The target is a MarR family transcriptional regulator from Propionibacteriaceae, one of a widespread group of bacterial DNA-binding proteins.

Target sequence: MDDRSDAGELGDLVRRTSRALRRITVAAAEPYGLSPHQLRALRVIAEADRPRPSDVAERLHIQARSATDVIDQLVGSGLVERTPHPEDRRASLLHCTAAGRRALTAIEAERGAATAAYFAVLEPAERTTLTQLLQRLNAEGPECPTQPAAGTEAPRWRRT

Starting minibinder, 67 residues: SVDALVELFKNADDDEEEIYLQQLADIAQANDKDSDIYKRARDGIISFGYYYVRYGSPNLDFSFLDQ

This is the structural model for those sequences.
Amino acid sequence: MDDRSDAGELGDLVRRTSRALRRITVAAAEPYGLSPHQLRALRVIAEADRPRPSDVAERLHIQARSATDVIDQLVGSGLVERTPHPEDRRASLLHCTAAGRRALTAIEAERGAATAAYFAVLEPAERTTLTQLLQRLNAEGPECPTQPAAGTEAPRWRRT
Amino acid sequence: SVDALVELFKNADDDEEEIYLQQLADIAQANDKDSDIYKRARDGIISFGYYYVRYGSPNLDFSFLDQ
């Protein structure tokens, strides 16, 4: 019973840490006018080999229309381009432009430095221990807090 | 305004986070899906509430994003 109170406090602390890391990301992306949603989309496109819009929607776990809208925003900003699909001229493929790659590289560098500074209050051994604990939670705990029962399908927004 | 609410949500504490998120969801649901207000609310929800969108919440309904 009181284990739930201790777990609740730990959960609150983890959520607060997650929000601090989110604020670091927001600050790094702000000079480029990118929201976290746009940044996630740009990263997916830069990491994939000429993805389709449907691949972006799948990777981000969002609806096709939401993916189309964020892709259009990135194209309008000059960070992403559409090119014709080599086998289907009515379809398009996406790639990160040189400007998009420069923006992403700069944002990731700033985010990385700020993240390192954030964790610098911990001793190196403490950071190693924290990493190992979080890896164990991510590997053994559900990626989704609720798993579907046998014979039921996970909600669309949770599918990989 | 929706932009002001997004800013509040972006900076919300534990106690306020779900309240502002619910208000953004209410604004999105009250507006046409092609409207600028809907799209701004949706972008704010996905940008700053991705955990709730991806993993769900017992107190929040995001089924409108599936439409």

The site was mostly helical and rich in arginine, with target R19, R22 and R23 at one end, V26, P36 and H37 nearby, and a further stretch around H61 and D69. All structures and binding effects described here came from computational prediction, with no laboratory measurement. Each step made one substitution in the parent sequence, meaning the best design so far.

## Step 1: D43P

Binder D43, in helix 3, hydrogen-bonded to target S35. The prediction classed D43P as affinity-reducing, and it was dropped. No reliable binding pose emerged. Proline removes the carboxylate and tends to disrupt helices, and either could have mattered.

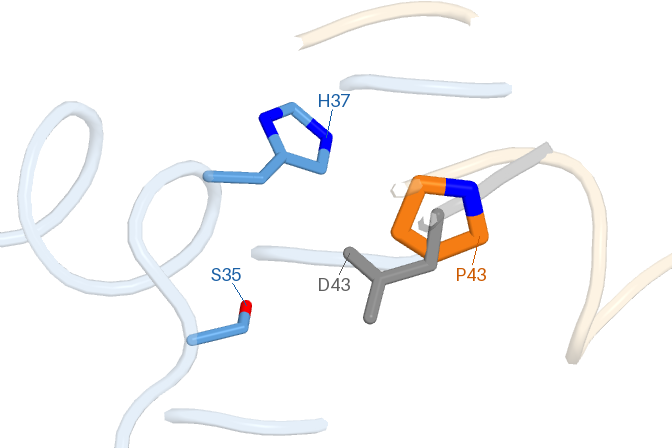
D43P laid onto the parent's pose, with the old side chain gray, the new one orange, and target S35 and H37 blue. The close-ups each come from a single predicted structure, whose polar contacts are dashed; the discussion ignores those that don't recur across predictions.

## Step 2: E17Y

The E17Y variant replaced a helix 2 glutamate that formed a salt bridge with target R22. It was predicted to bind more weakly than the parent sequence and could not be placed with confidence. A bulky ring may fit poorly here.

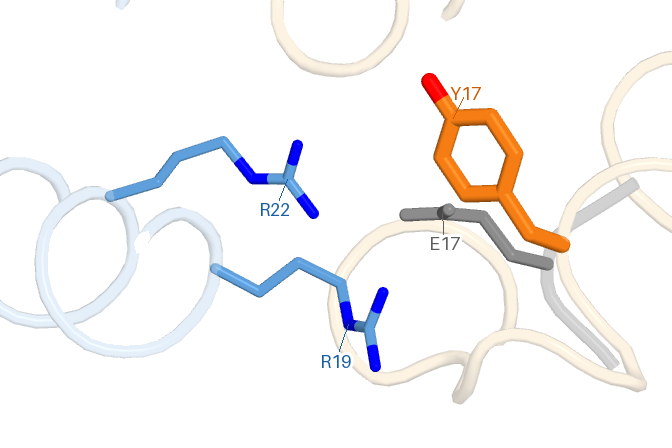
E17Y beside target R19 and R22.

## Step 3: E17Q

E17Q gave the same salt-bridging position an uncharged side chain of similar size. Its predicted effect on binding was neutral, so the parent stayed. Glutamine only grazed target R19 and R22, suggesting that the salt bridge itself was dispensable.

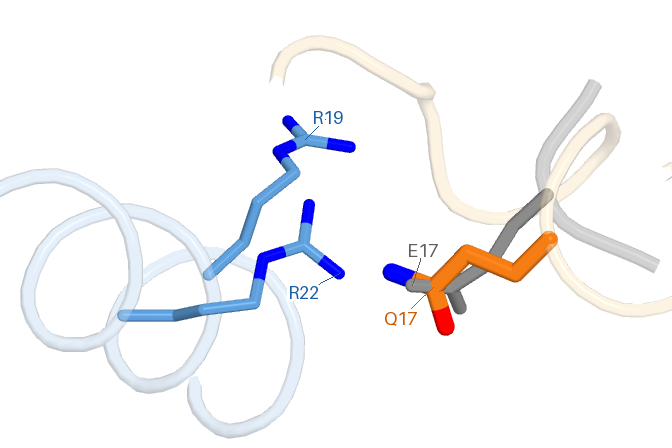
E17Q beside target R19 and R22.

## Step 4: F48Y

Binder F48, in helix 3, rested against target R22, V26 and P36, and its backbone hydrogen-bonded to R22. The computed verdict on F48Y was a greatly improved binder, which became the parent sequence. The pose shifted, with tyrosine keeping the backbone bond and the packing on V26 and P36. A more polar ring may suit these arginine-rich surroundings, though no new hydrogen bond explained the gain.

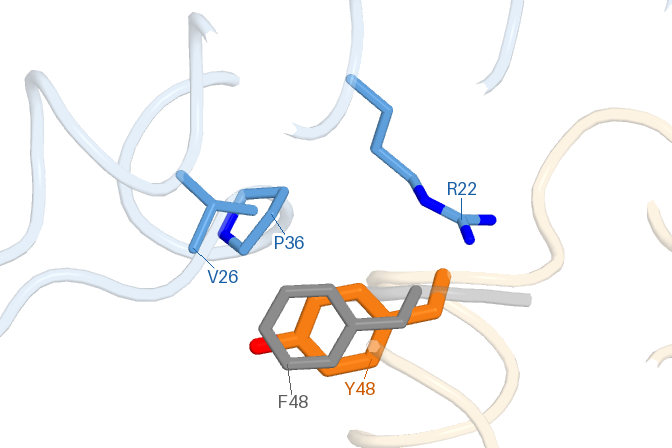
F48Y with target R22, V26 and P36.

## Step 5: Y55V

Binder Y55, in helix 3, brushed target P145. Y55V was worth a look because it impaired predicted binding, and it was not kept. The pose shifted, valine skimmed target W157, and binder A12 gained a backbone hydrogen bond to target R23. Valine's modest helix preference may have contributed to the loss.

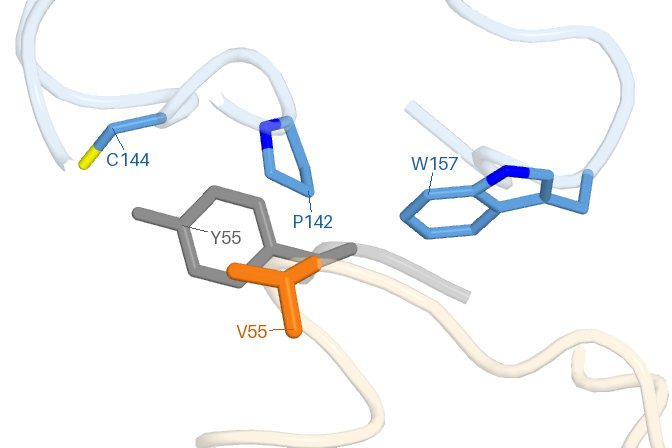
Y55V with target P142, C144 and W157.

## Step 6: N59Y

Binder N59 sat in a loop without lasting target contact. N59Y was classed as affinity-neutral in the model, leaving the parent unchanged. Tyrosine just reached target R158, apparently too lightly to matter.

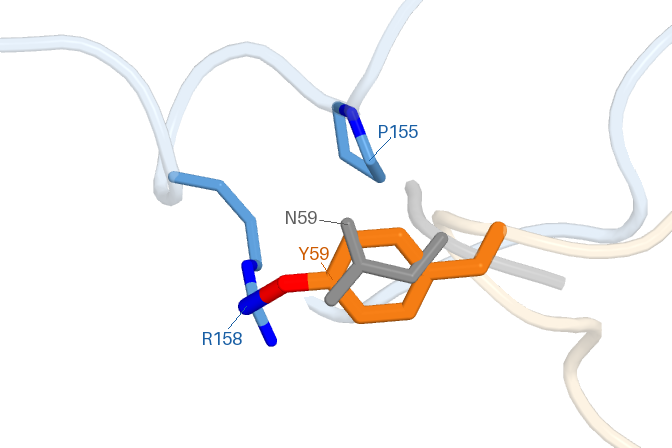
N59Y near target P155 and R158.

## Step 7: S47A

Binder S47, in helix 3, lay against target P36 and hydrogen-bonded to S35 and the H37 backbone, while its own backbone bonded to R40. Built from the parent sequence, S47A was by far the weaker predicted binder. It had no dependable pose, probably because the hydroxyl had helped seat the helix.

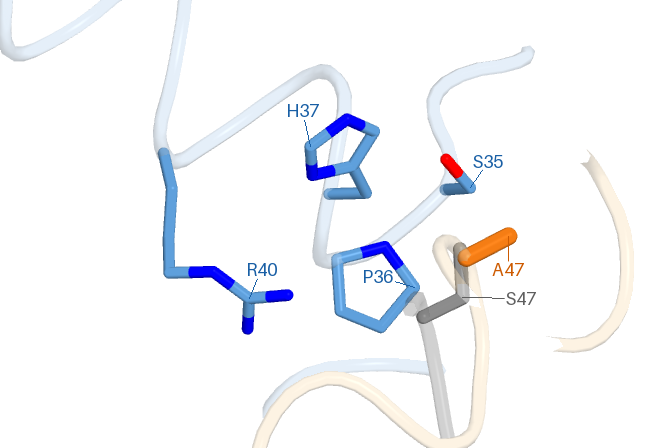
S47A with target S35, P36, H37 and R40.

## Step 8: Y48Q

Y48Q removed the binder ring that covered target V26 and P36. Judged against the parent sequence, the effect was a large reduction in predicted binding, with no trustworthy pose. Flexible, polar glutamine probably could not replace the broad packing surface of phenylalanine or tyrosine.

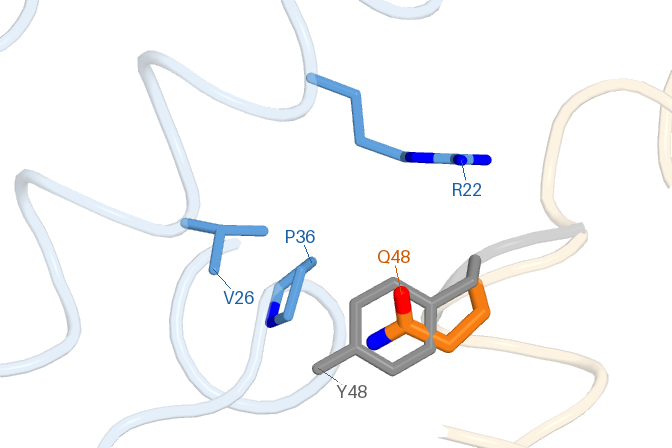
Y48Q laid onto the parent's pose, with target R22, V26 and P36.

## Step 9: R54P

Binder R54, in helix 3, leaned on target H61. The modelled verdict on R54P was a severely impaired binder, whose placement was uncertain. Proline likely distorted the helix as well as removing the long side chain that reached H61.

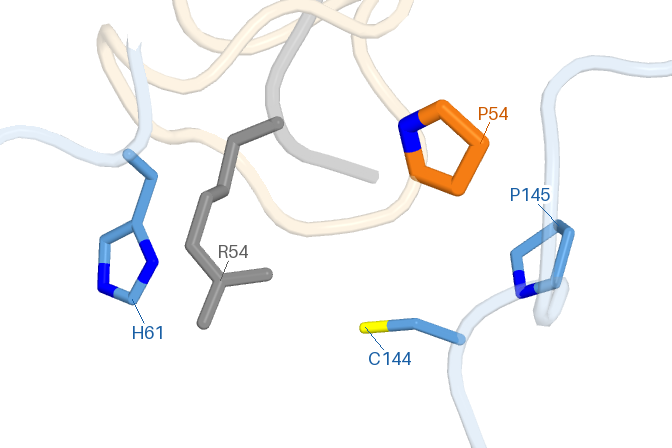
R54P laid onto the parent's pose, with target H61, C144 and P145.

## Step 10: F62Y

Binder F62 was a loop residue with no persistent target contact. F62Y deserved a look because it weakened predicted binding, and it was set aside. Tyrosine made no lasting contact either, so the interface offered no explanation.

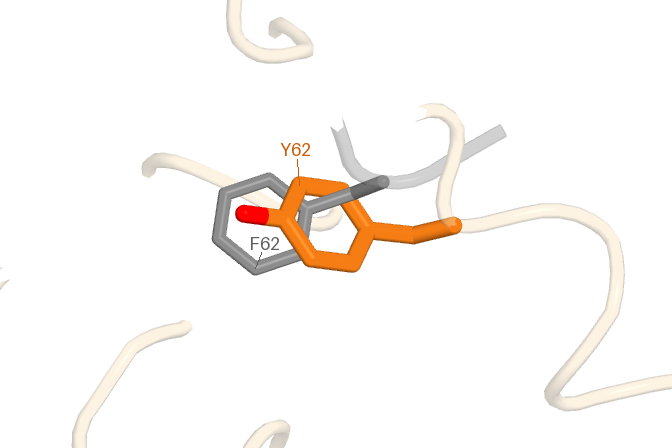
F62Y, with no target residue close enough to be drawn.

## Step 11: S47M

S47M put a long, nonpolar side chain where binder serine bonded to target S35 and H37. The prediction classed it as strongly affinity-reducing and gave no convincing pose. Since both alanine and methionine fared badly, the missing hydroxyl seemed the common cause, perhaps with crowding added here.

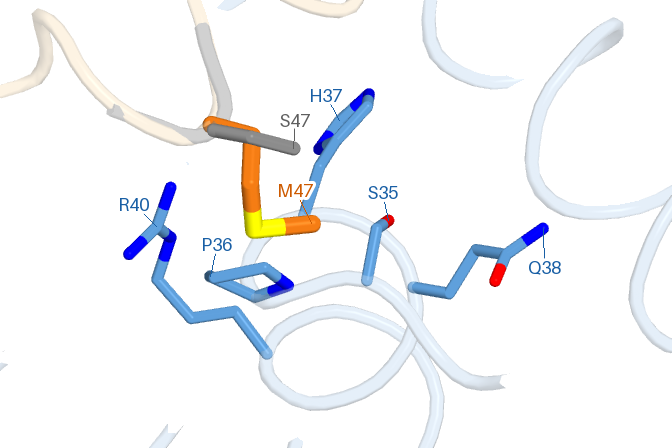
S47M laid onto the parent's pose, with target S35, P36, H37, Q38 and R40.

## Step 12: D61V

The D61V variant changed a binder loop aspartate that had no regular partner on the target. It was expected to bind much more weakly than the parent sequence, and its pose was unresolved. Direct contacts did not explain this, though aspartate may have supported the loop's shape.

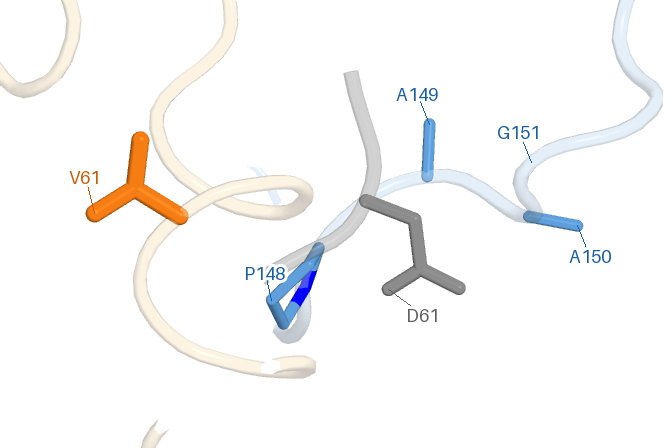
D61V laid onto the parent's pose, near target P148, A149, A150 and G151.

## Step 13: I46Y

Binder I46, in helix 3, touched target H37 and bonded through its backbone to R40. The predicted effect of I46Y on binding was an improvement, and it was carried forward. In a shifted pose, tyrosine reached target I62 and S66 as well as H37, and binder D14 gained a salt bridge with target R15. The larger ring probably helped by spanning more of the site.

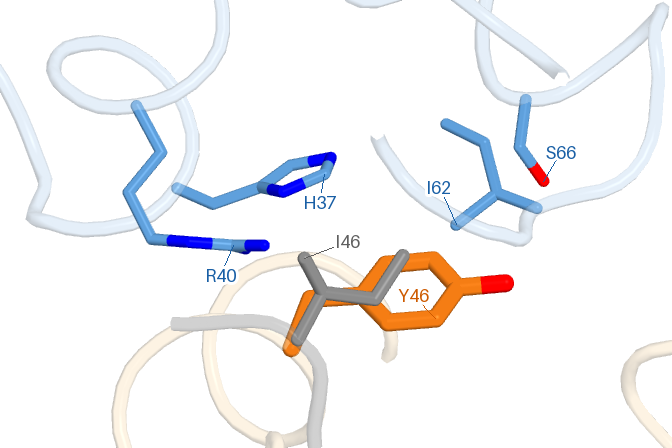
I46Y with target H37, R40, I62 and S66.

## Step 14: K39V

Binder K39, in helix 3, lay against target D69. The computed verdict on K39V was an equivalent binder, so lysine stayed. Valine lost that contact, while binder D14 and E17 gained salt bridges to target R16 and R19, respectively. The lysine contact was perhaps minor, or its loss was offset.

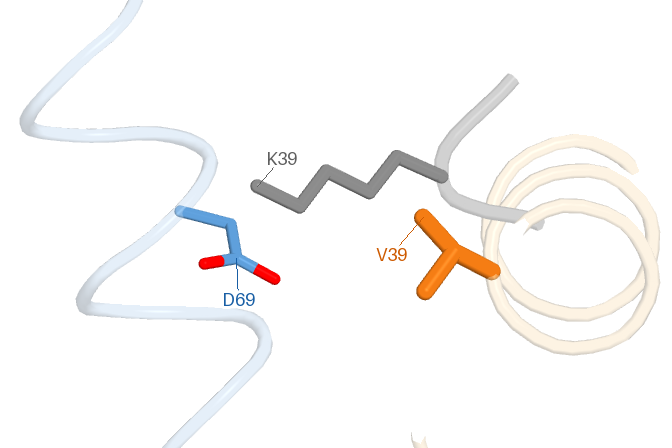
K39V beside target D69.

## Step 15: D43S

Binder D43 now hydrogen-bonded to target S35 and pressed against H37. D43S merited attention because it sharply impaired predicted binding. Serine held no lasting target contact. Together with the proline result, this suggested that aspartate's reach or negative charge mattered.

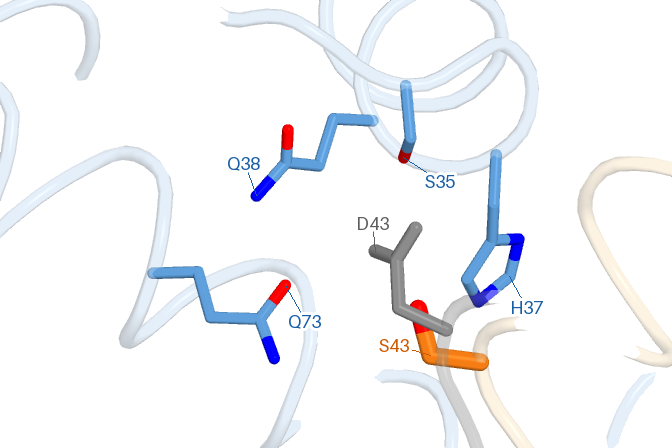
D43S with target S35, H37, Q38 and Q73.

## Step 16: Y51D

Binder Y51, in helix 3, made only glancing contact with target C144 and P145. Y51D was classed as affinity-enhancing in the model and joined the parent sequence. Aspartate had no stable partner, but binder D43 and S47 gained hydrogen bonds to target Q73 and S35, and binder Y50 settled against target L60. The salt bridge to target R15 was lost. Better seating of the helix, or added negative charge near a basic site, could explain the gain.

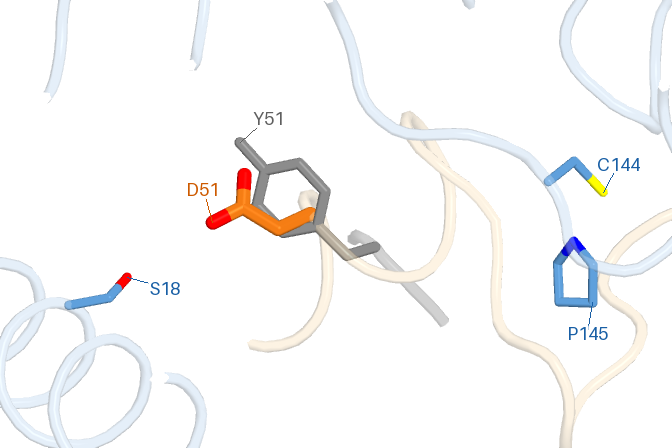
Y51D with target S18, C144 and P145.

## Step 17: F9L

Binder F9, in helix 1, scarcely reached target R22. The F9L variant was a stronger predicted binder than the parent sequence and replaced it. Leucine touched R22 just as lightly, but the pose shifted: binder D14 regained its salt bridge to target R15 and packed against R19, while binder S47 lost its bond to target S35. The benefit was probably indirect, perhaps through the binder's own packing.

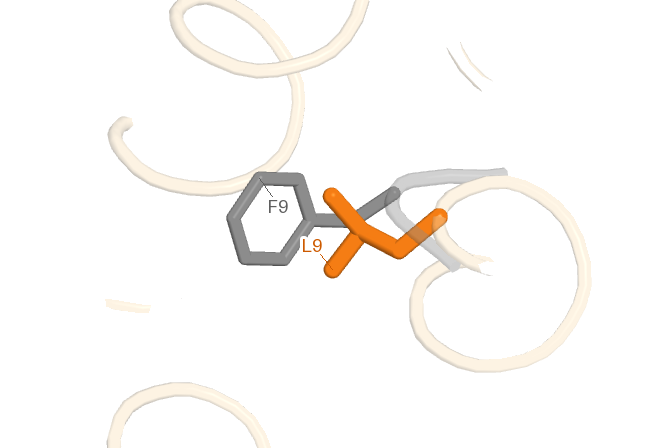
F9L, with no target residue near enough to show.

## Step 18: E17K

E17K reversed the charge of the binder glutamate paired with target R22. The effect was a large reduction in predicted binding. The binder adopted a different pose, in which lysine had no consistent contact. Since neutral glutamine had been tolerated, repulsion from the target's arginines was a likely cause.

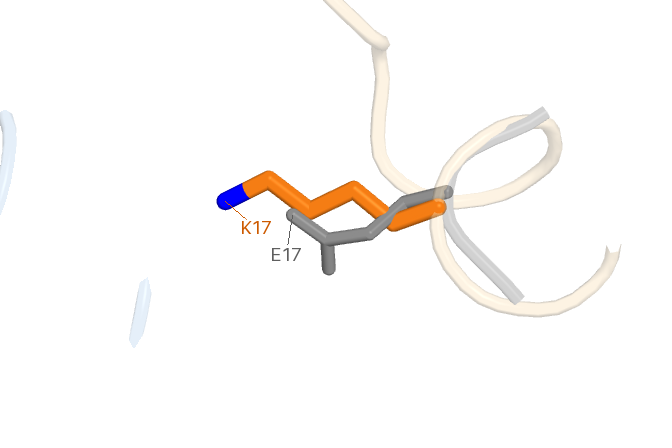
E17K with the old binder laid onto the new pose and no target residue close enough to be drawn.

## Step 19: L65S

Binder L65, in a loop, lightly touched target Q63. The modelled verdict on L65S was an impaired binder, so leucine stayed. The pose shifted, but serine still grazed Q63, leaving the loss unexplained by that contact.

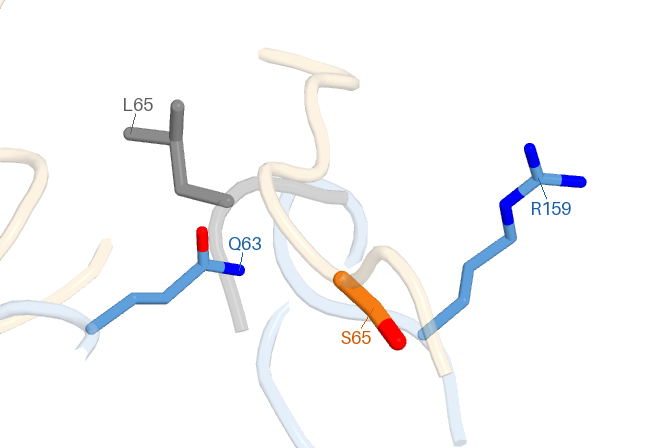
L65S with the old binder laid onto the new pose, near target Q63 and R159.

## What the predictions favored

The best design combined F9L, I46Y, F48Y and Y51D. It ranked far above the start in predicted binding, and its interface was modelled with confidence.

Final sequence: SVDALVELLKNADDDEEEIYLQQLADIAQANDKDSDIYKRARDGIYSYGYDYVRYGSPNLDFSFLDQ

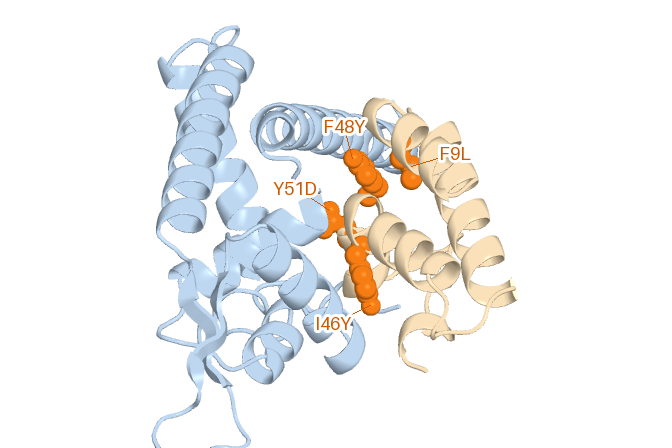
The final complex, with the target pale blue, the binder pale orange, and side chains that differ from the start as orange spheres.

Binder helix 3 carried most of the interface. The predictions favored tyrosine at 48 over target V26 and P36, tyrosine at 46 between target H37 and I62, a small hydrogen-bonding serine at 47, and aspartate at 43. Around them, binder R42 paired with target D69, Y50 lay against target R40 and L60, and R54 engaged target H61, although 42 and 50 were never varied.

In helix 2, acidic D14 and E17 faced the target's arginines. Position 17 accepted glutamine, but tyrosine and especially lysine were disfavored. Leucine at 9 and aspartate at 51 were preferred despite making little direct contact.

The predictions argued against proline in helix 3, valine at 55, and losing the ring at 48, the hydroxyl at 47 or the carboxylate at 43. They also favored keeping binder D61, F62 and L65, loop residues that hardly met the target and still appeared to matter.